# Designing a minibinder against a Pseudomonas alginate lyase 2 domain-containing protein

Target sequence: MIDLGHWDLSIPEGDPVVVITSPRLVAGYSDQYFKPDGSSIRFWAPVSGTSTNLSDYPRTELREAYADGTPRNWKYTEGTATLSARMEVNQLPSVGAVIIGQIHAKDNPYPFLKLSYRMDRGVGYLDVTLRRKPSDASSPVVLTYKSMPLDTAFDYSFKVSPNGRLDVEVAGLQYSTTINTAWAKKAFYFKAGNYIPDNQGPATEGGRVTVHALQVGHQAK

Starting binder sequence: SRRELRRELEELKDRAMDEFYDLMDELGKELASSDDTSDSDLEAFEDEYDRMYFKLLKEFSKLMKKL

Folding the sequences together gives this model.
Amino acid sequence: MIDLGHWDLSIPEGDPVVVITSPRLVAGYSDQYFKPDGSSIRFWAPVSGTSTNLSDYPRTELREAYADGTPRNWKYTEGTATLSARMEVNQLPSVGAVIIGQIHAKDNPYPFLKLSYRMDRGVGYLDVTLRRKPSDASSPVVLTYKSMPLDTAFDYSFKVSPNGRLDVEVAGLQYSTTINTAWAKKAFYFKAGNYIPDNQGPATEGGRVTVHALQVGHQAK
Amino acid sequence: SRRELRRELEELKDRAMDEFYDLMDELGKELASSDDTSDSDLEAFEDEYDRMYFKLLKEFSKLMKKL
């Protein structure tokens, strides 16, 4: 059972794009993009979905929030923060990739960490990219899990500790590092769901993922 | 040989990806240095970075598949 009391949702509709806040999600919100089904949730982002400008790409994506829908942001020095999930990727747009998890930063144009799924010559891969400093434009890959088929469940987790430790696990593969202290002044937040770097093709193309478990944890220093 | 050509393409891909990272870092710095650049402009740049990154990987995948 996924606790939607920790999340706001962006859907790829409207201008500006529609945000469904935590109270509405908890009350049983459902549409063509976001569909709870038993203990799981199906996420759909068509390539024809709306965005806020010409270069933005569509998303059906959860953004960490308090139960009243207020955005939740946290500095890593304040305590331990954890995101964990069990999920699968069901469909990819023509570009062959979706972004499924992030640690993003308030008032920073670039995220700290992204988890993506991509298909290469019939083989699925899970990549973690990590941005060294908040102002860096590039975000190199630091972890790759090879051979993850579509329609196959896997676990992932991100753990950020007040001593500046980042711990990542993706399908059992682990990566750890020290967070560059330039991030200490930024407030992080988790994102989860489905963001596609593609806006070309018919409305039947898009990113589709199913989330079976999703948990956010915060523990004071 | 086919095996040798595949190895050469993998090496080319690696060099192309390194050059992509360097170019995008340079372009991102130039964009951020302009007084006219907003945070939403930089967010759009990050979005396009993702698309170009995955598109580039997919094009190399297509070439490798033909071998």

All structures and binding effects described here are computed predictions rather than laboratory measurements.

## Helix 2 and the target's loops

What does Lys58Leu, in the binder's helix 2, do?

Predicted affinity increases, and this design becomes the current lead. Lysine hydrogen-bonds to the backbone of target Ser94 and rests against Val95, while leucine keeps only the Val95 contact. A nonpolar side chain may suit that valine better than a charged one. Elsewhere, binder Tyr21 gains packing against target Pro140.

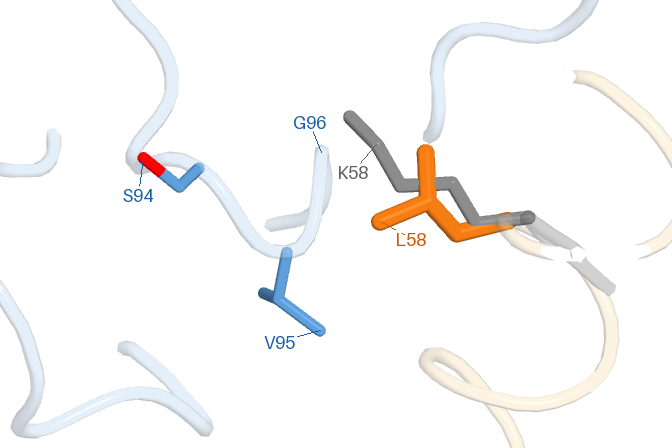
Lys58Leu, with the old side chain gray, the new one orange, and target Ser94, Val95 and Gly96 blue. Here and below, any dashes link polar atoms that lie close in one sampled model; the discussion ignores those that don't recur across predictions.

What follows from Glu46Ser, Met64Leu and Lys65Ala, all in helix 2?

The modelled interface improves, and all three carry forward. Ser46 stays against target Tyr110 but gives up glutamate's salt bridges to Lys114 and Arg131. Leu64 preserves methionine's packing against target Arg121, and Ala65 sits more snugly there than lysine did. Removing a positive charge near that arginine may help, though no single change can be credited.

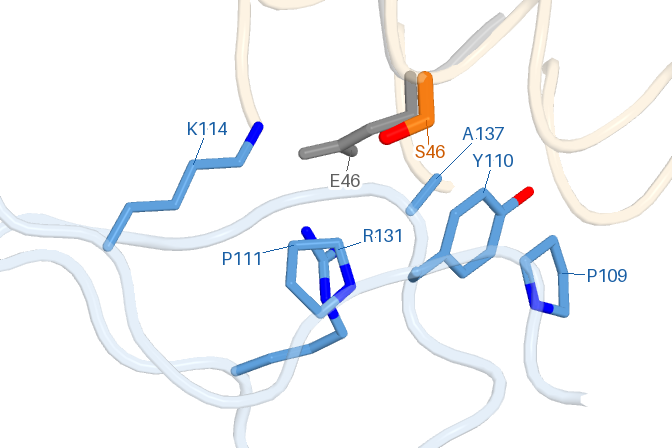
Glu46Ser beside target Tyr110, Pro111, Lys114 and Arg131.

How does the binder fare with Ser34Asp in its loop, plus Leu42Tyr and Tyr49Leu in helix 2?

Predicted affinity falls sharply, so the current lead stands. Position 34 has no lasting target contact, and Tyr42 keeps target Pro109 but leaves Tyr110. Tyr49 lies against target Ala137 and Ser138 and hydrogen-bonds to the Ser139 backbone, whereas leucine reaches only Ala137. Losing that ring and hydroxyl plausibly contributes.

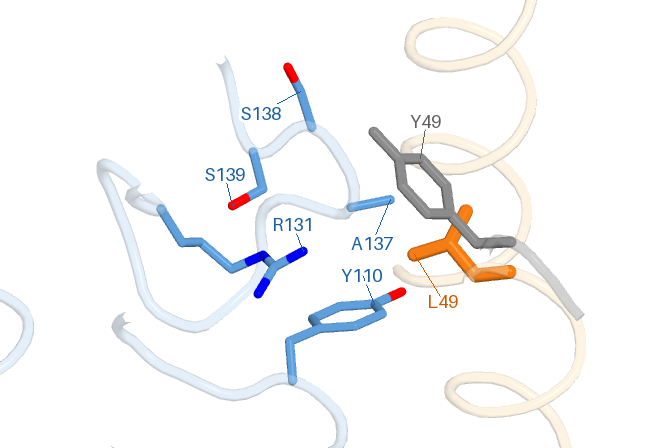
Tyr49Leu with target Ala137, Ser138 and Ser139.

## Helix 1 and the Ser138 loop

What is the effect of Tyr21Phe alone, in helix 1?

Predicted affinity decreases, and the change is dropped. Tyrosine packs against target Ser138 and Pro140, but phenylalanine only grazes Ser138, and binder Asp25 loses its packing there too. The hydroxyl seems to help seat helix 1 in this design.

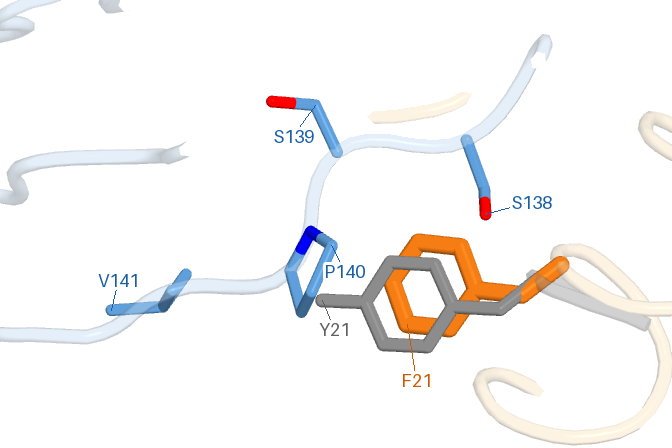
Tyr21Phe beside target Ser138 and Pro140.

What if Tyr21Phe comes with Leu42Tyr and Leu58Asn?

Predicted affinity is essentially unchanged, and the current lead stays. This time Phe21 rests on target Ser138. Tyr42 spreads across target Asp107, Asn108 and Pro109, while Asn58 restores the Ser94 backbone hydrogen bond and keeps Val95. These contacts may offset the cost of Phe21.

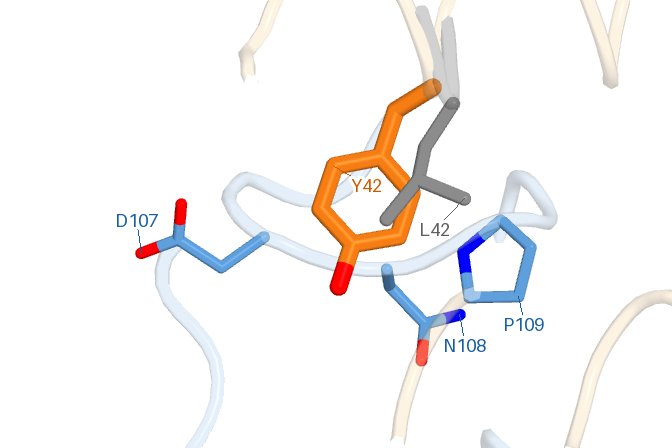
Leu42Tyr with target Asp107, Asn108 and Pro109, the old binder overlaid on the new pose.

How does Met24Phe, in helix 1, perform on its own?

The modelled interface deteriorates markedly, so methionine stays. Either side chain merely brushes target Ala137, and the contacts do not explain the result.

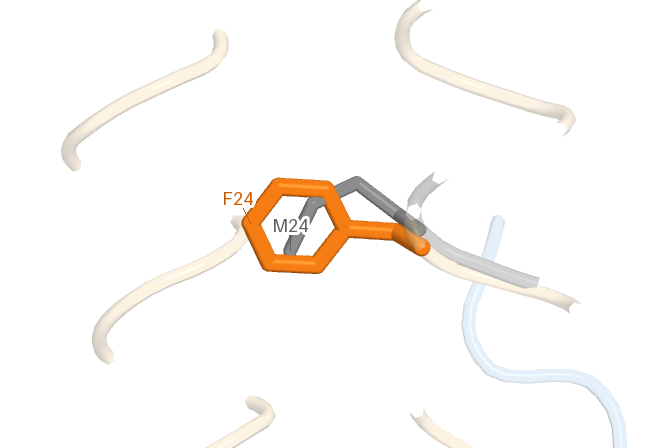
Met24Phe, with no target residue near enough to draw.

What happens with Asp25Leu in helix 1, plus Ala44Thr and Phe54Asn in helix 2?

Predicted affinity falls steeply, and the variant, which has no reliable pose, is discarded. In the current lead, Asp25 hydrogen-bonds to target Ala137 and Ser138, Ala44 skims target Ser55, and Phe54 covers a target patch including Ala97, Ile99 and Pro197. Leucine's side chain cannot hydrogen-bond, and asparagine is a small, polar substitute for a ring, so either could be costly.

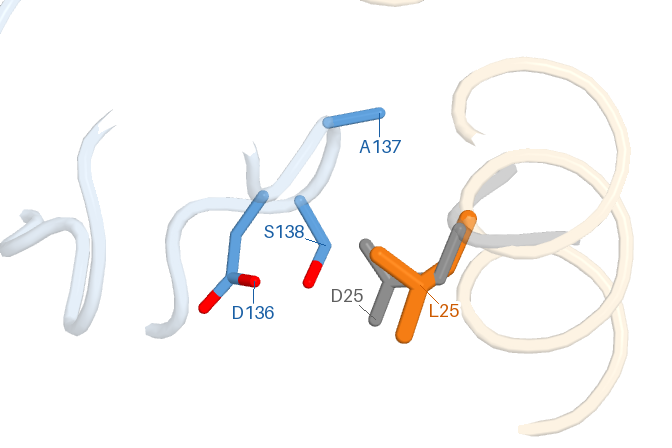
Asp25Leu overlaid on the earlier pose, near target Asp136, Ala137 and Ser138.

## The Asp107 loop and the target's strands

What comes of combining Asp39Glu, Leu42Tyr and Leu58Asn in helix 2?

Predicted affinity rises, making this the current lead. Asp39 hardly reaches the target, but the longer glutamate meets Lys106 and hydrogen-bonds to the Asp107 backbone, despite that residue's like charge. Tyr42 and Asn58 repeat their round 5 contacts, and binder Met24 gains a backbone hydrogen bond to target Tyr110. The advantage over round 5 could come from adding Glu39, keeping Tyr21, or both.

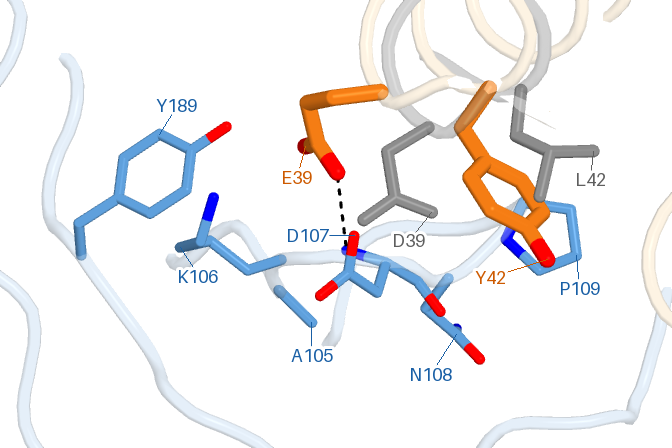
Leu42Tyr and Asp39Glu near target Lys106, Asp107, Asn108 and Pro109, the old binder overlaid on the new pose.

Where do Tyr21Val, Met24Phe and Asp50Tyr take the design?

Predicted affinity decreases greatly, leaving no dependable pose, and none is kept. In the current lead, Asp50 in helix 2 forms a salt bridge with target Lys114 and a hydrogen bond with Tyr195. Tyrosine would remove that charge and add bulk, while Val21 may be too short to reach target Ser138. Met24Phe already fares poorly in round 6, so the cause is unresolved.

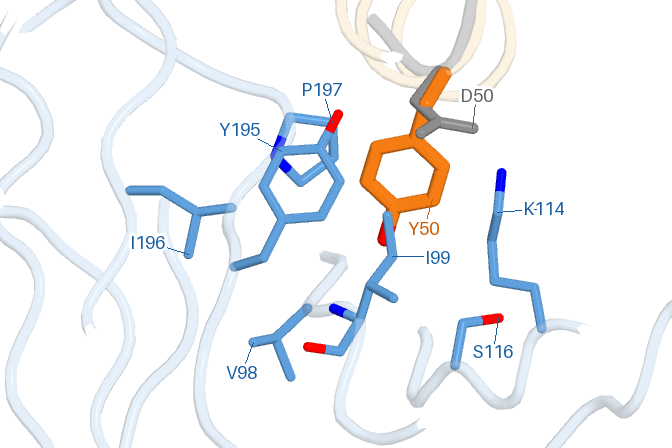
Asp50Tyr overlaid on the earlier pose, near target Ile99, Lys114 and Tyr195.

What do Tyr53Trp and Lys55Tyr do in helix 2?

The modelled interface deteriorates substantially, and both are rejected. Tyr53 lightly touches target Thr129 and Val141, and tryptophan keeps only the former. Tyr55 loses lysine's faint contact with target Val95. Binder Asn58 and Leu64 also lose their packing against target Val95 and Arg121, respectively, suggesting that the added bulk shifts the helix.

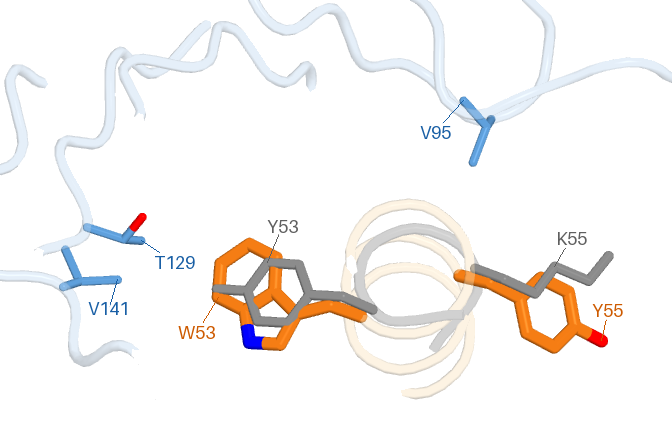
Tyr53Trp and Lys55Tyr with target Val95, Thr129 and Val141.

## Around target Arg121 and Tyr57

How do Tyr42Ile, Ala44Leu and Ala65Arg, spread along helix 2, turn out?

Predicted affinity falls far below that of the current lead, which stays, and the variant cannot be placed with confidence. The original residues all touch the target: Tyr42 at the Asp107 loop, Ala44 at Leu54 and Ala65 at Arg121. Lost ring packing, crowding and repulsion between arginines are all possible causes.

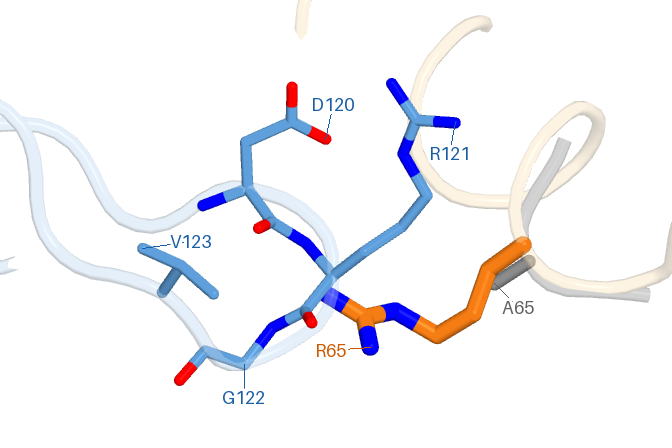
Ala65Arg overlaid on the earlier pose, near target Asp120 and Arg121.

What about Glu10Asp in helix 1, with Asp41Leu and Phe54Met in helix 2?

A large decrease in predicted affinity rules this set out, and no trustworthy pose emerges. Binder Glu10 and Asp41 make only glancing contacts in the current lead, while Phe54 sits on target Ala97, Ile99, Ser116 and Pro197. Flexible methionine may fill that patch less well than a flat ring, but this round does not isolate it.

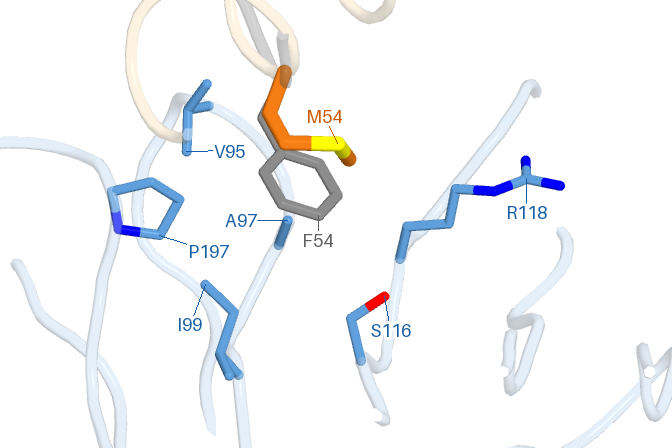
Phe54Met overlaid on the earlier pose, near target Ala97, Ile99, Ser116 and Pro197.

What results when Met24Phe is paired with Arg51Ala in helix 2?

Predicted affinity increases, and both join the current lead. Phe24 keeps the backbone hydrogen bond to target Tyr110. Ala51 still packs against target Tyr57, without arginine's hydrogen bond, and binder Tyr21 gains contact with target Ala137. Given round 6, phenylalanine is no general improvement: Ala51 may outweigh it, or the changes adopted since may accommodate it.

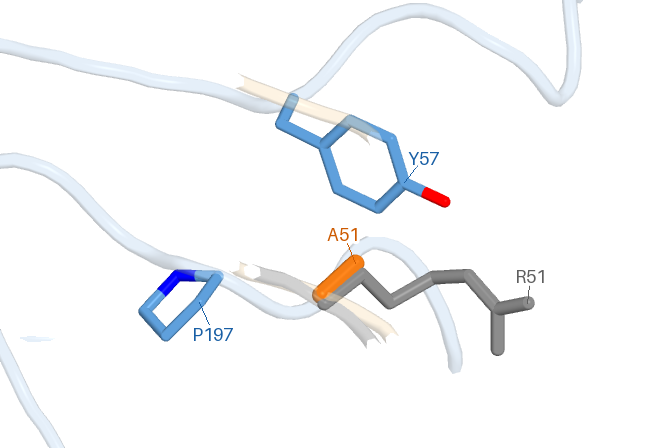
Arg51Ala with target Tyr57 and Pro197.

How does the design respond to Phe54Trp, Ser61Thr and Leu64Ala in helix 2?

The modelled interface deteriorates severely, and the current lead is retained. Trp54 exchanges target Ile99 for Arg118, Thr61 touches target Asp120 without serine's hydrogen bond, and Ala64 falls short of target Arg121. Binder Asn58 also loses its bond to target Ser94. The larger ring may displace a helix that is now less well anchored at its end.

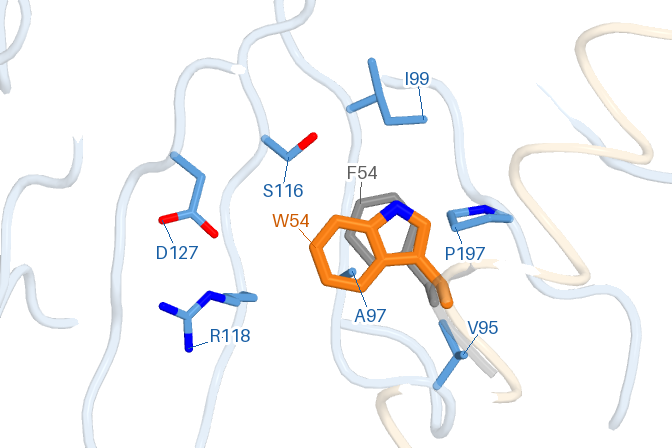
Phe54Trp among target Ala97, Ile99, Ser116, Arg118 and Pro197.

## Helix 1 and the binder's loop

What is the outcome of Phe20Leu in helix 1 with Ser38Thr in the loop?

Predicted affinity falls heavily, and neither is adopted. Neither position has steady target contact before or after, yet binder Phe24 and Glu39 lose their hydrogen bonds to target Tyr110 and Asp107, respectively. The effect may be indirect, through the binder's own packing.

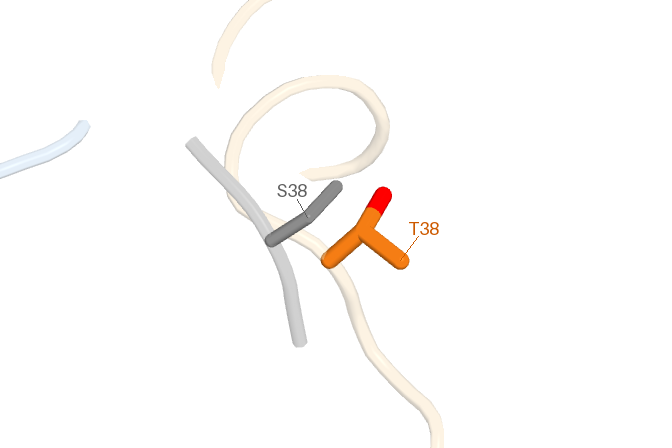
Ser38Thr, the old binder overlaid on the new pose, with no target residue near enough to draw.

What happens when Tyr21Phe accompanies Phe45Leu and Lys55Arg in helix 2?

Predicted affinity holds about level, so the current lead remains. Phe21 keeps tyrosine's contacts with target Ala137 and Ser138, suggesting that the hydroxyl matters less here than in round 4. Leu45 retains target Tyr110 but loses Pro109, and Arg55 only skims the target.

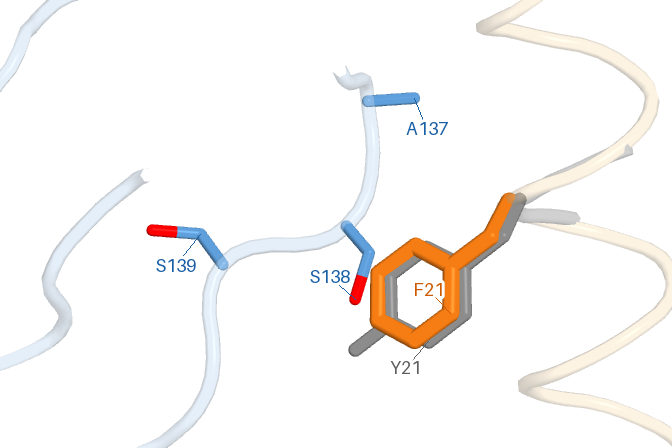
Tyr21Phe beside target Ala137, Ser138 and Ser139.

What do Lys13Arg and Phe20Leu, both in helix 1, produce?

Predicted affinity decreases sharply, and both are dropped. Lys13 has no persistent target contact, whereas Arg13 brings its positive charge near target Arg121. The hydrogen bonds lost in round 15 disappear again. This points to the shared Phe20Leu, although it is never tested alone.

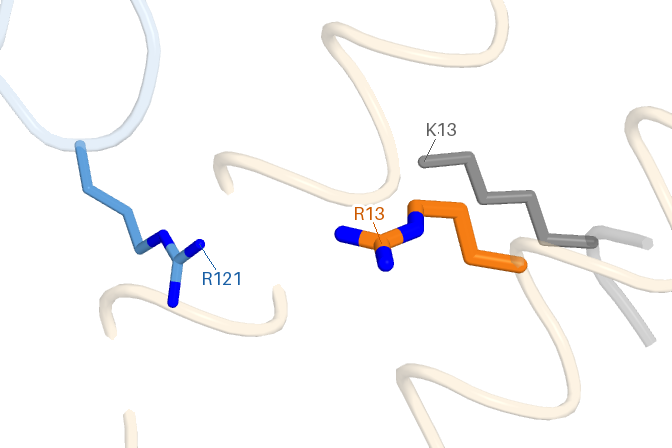
Lys13Arg near target Arg121.

## The whole interface

The best design comes from round 13, with predicted affinity far above the starting binder's. It carries Met24Phe, Asp39Glu, Leu42Tyr, Glu46Ser, Arg51Ala, Lys58Asn, Met64Leu and Lys65Ala.

Final sequence: SRRELRRELEELKDRAMDEFYDLFDELGKELASSDDTSESDYEAFSDEYDAMYFKLLNEFSKLLAKL

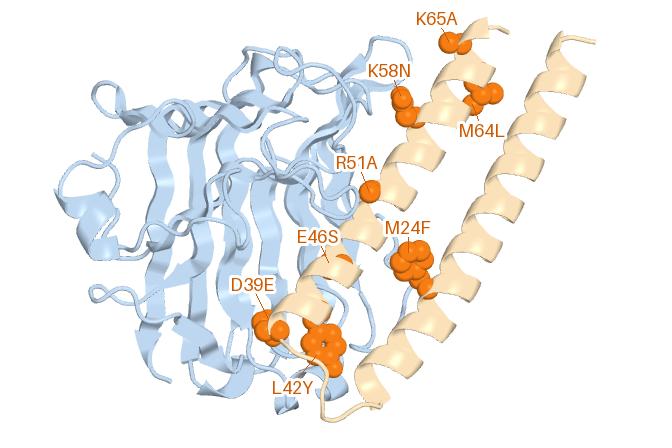
The final complex, with the target pale blue, the binder pale orange and side chains that differ from the start as orange spheres.

The predictions favor an interface carried mainly by helix 2, though most of the evidence comes from grouped changes. At its center, binder Phe54 covers target Ala97, Ile99 and Pro197, while the acidic Asp47 and Asp50 pair with target Arg59 and Lys114. At one end, binder Glu39 and Tyr42 give the target's Asp107 loop a hydrogen bond and a broad ring. Toward the other, polar Asn58 and Ser61 bond to target Ser94 and Asp120, and nonpolar Leu64 and Ala65 meet target Arg121. Binder Tyr21 and Tyr49 supply aromatic packing around target Ala137, while small side chains suffice at binder positions 46 and 51.

The predictions disfavor designs that replace binder Phe54, Asp50, Tyr49 or Asp25, add bulk at positions 53 and 55, or put arginine near target Arg121. They also favor keeping binder Phe20, which appears to support the interface without steadily touching the target.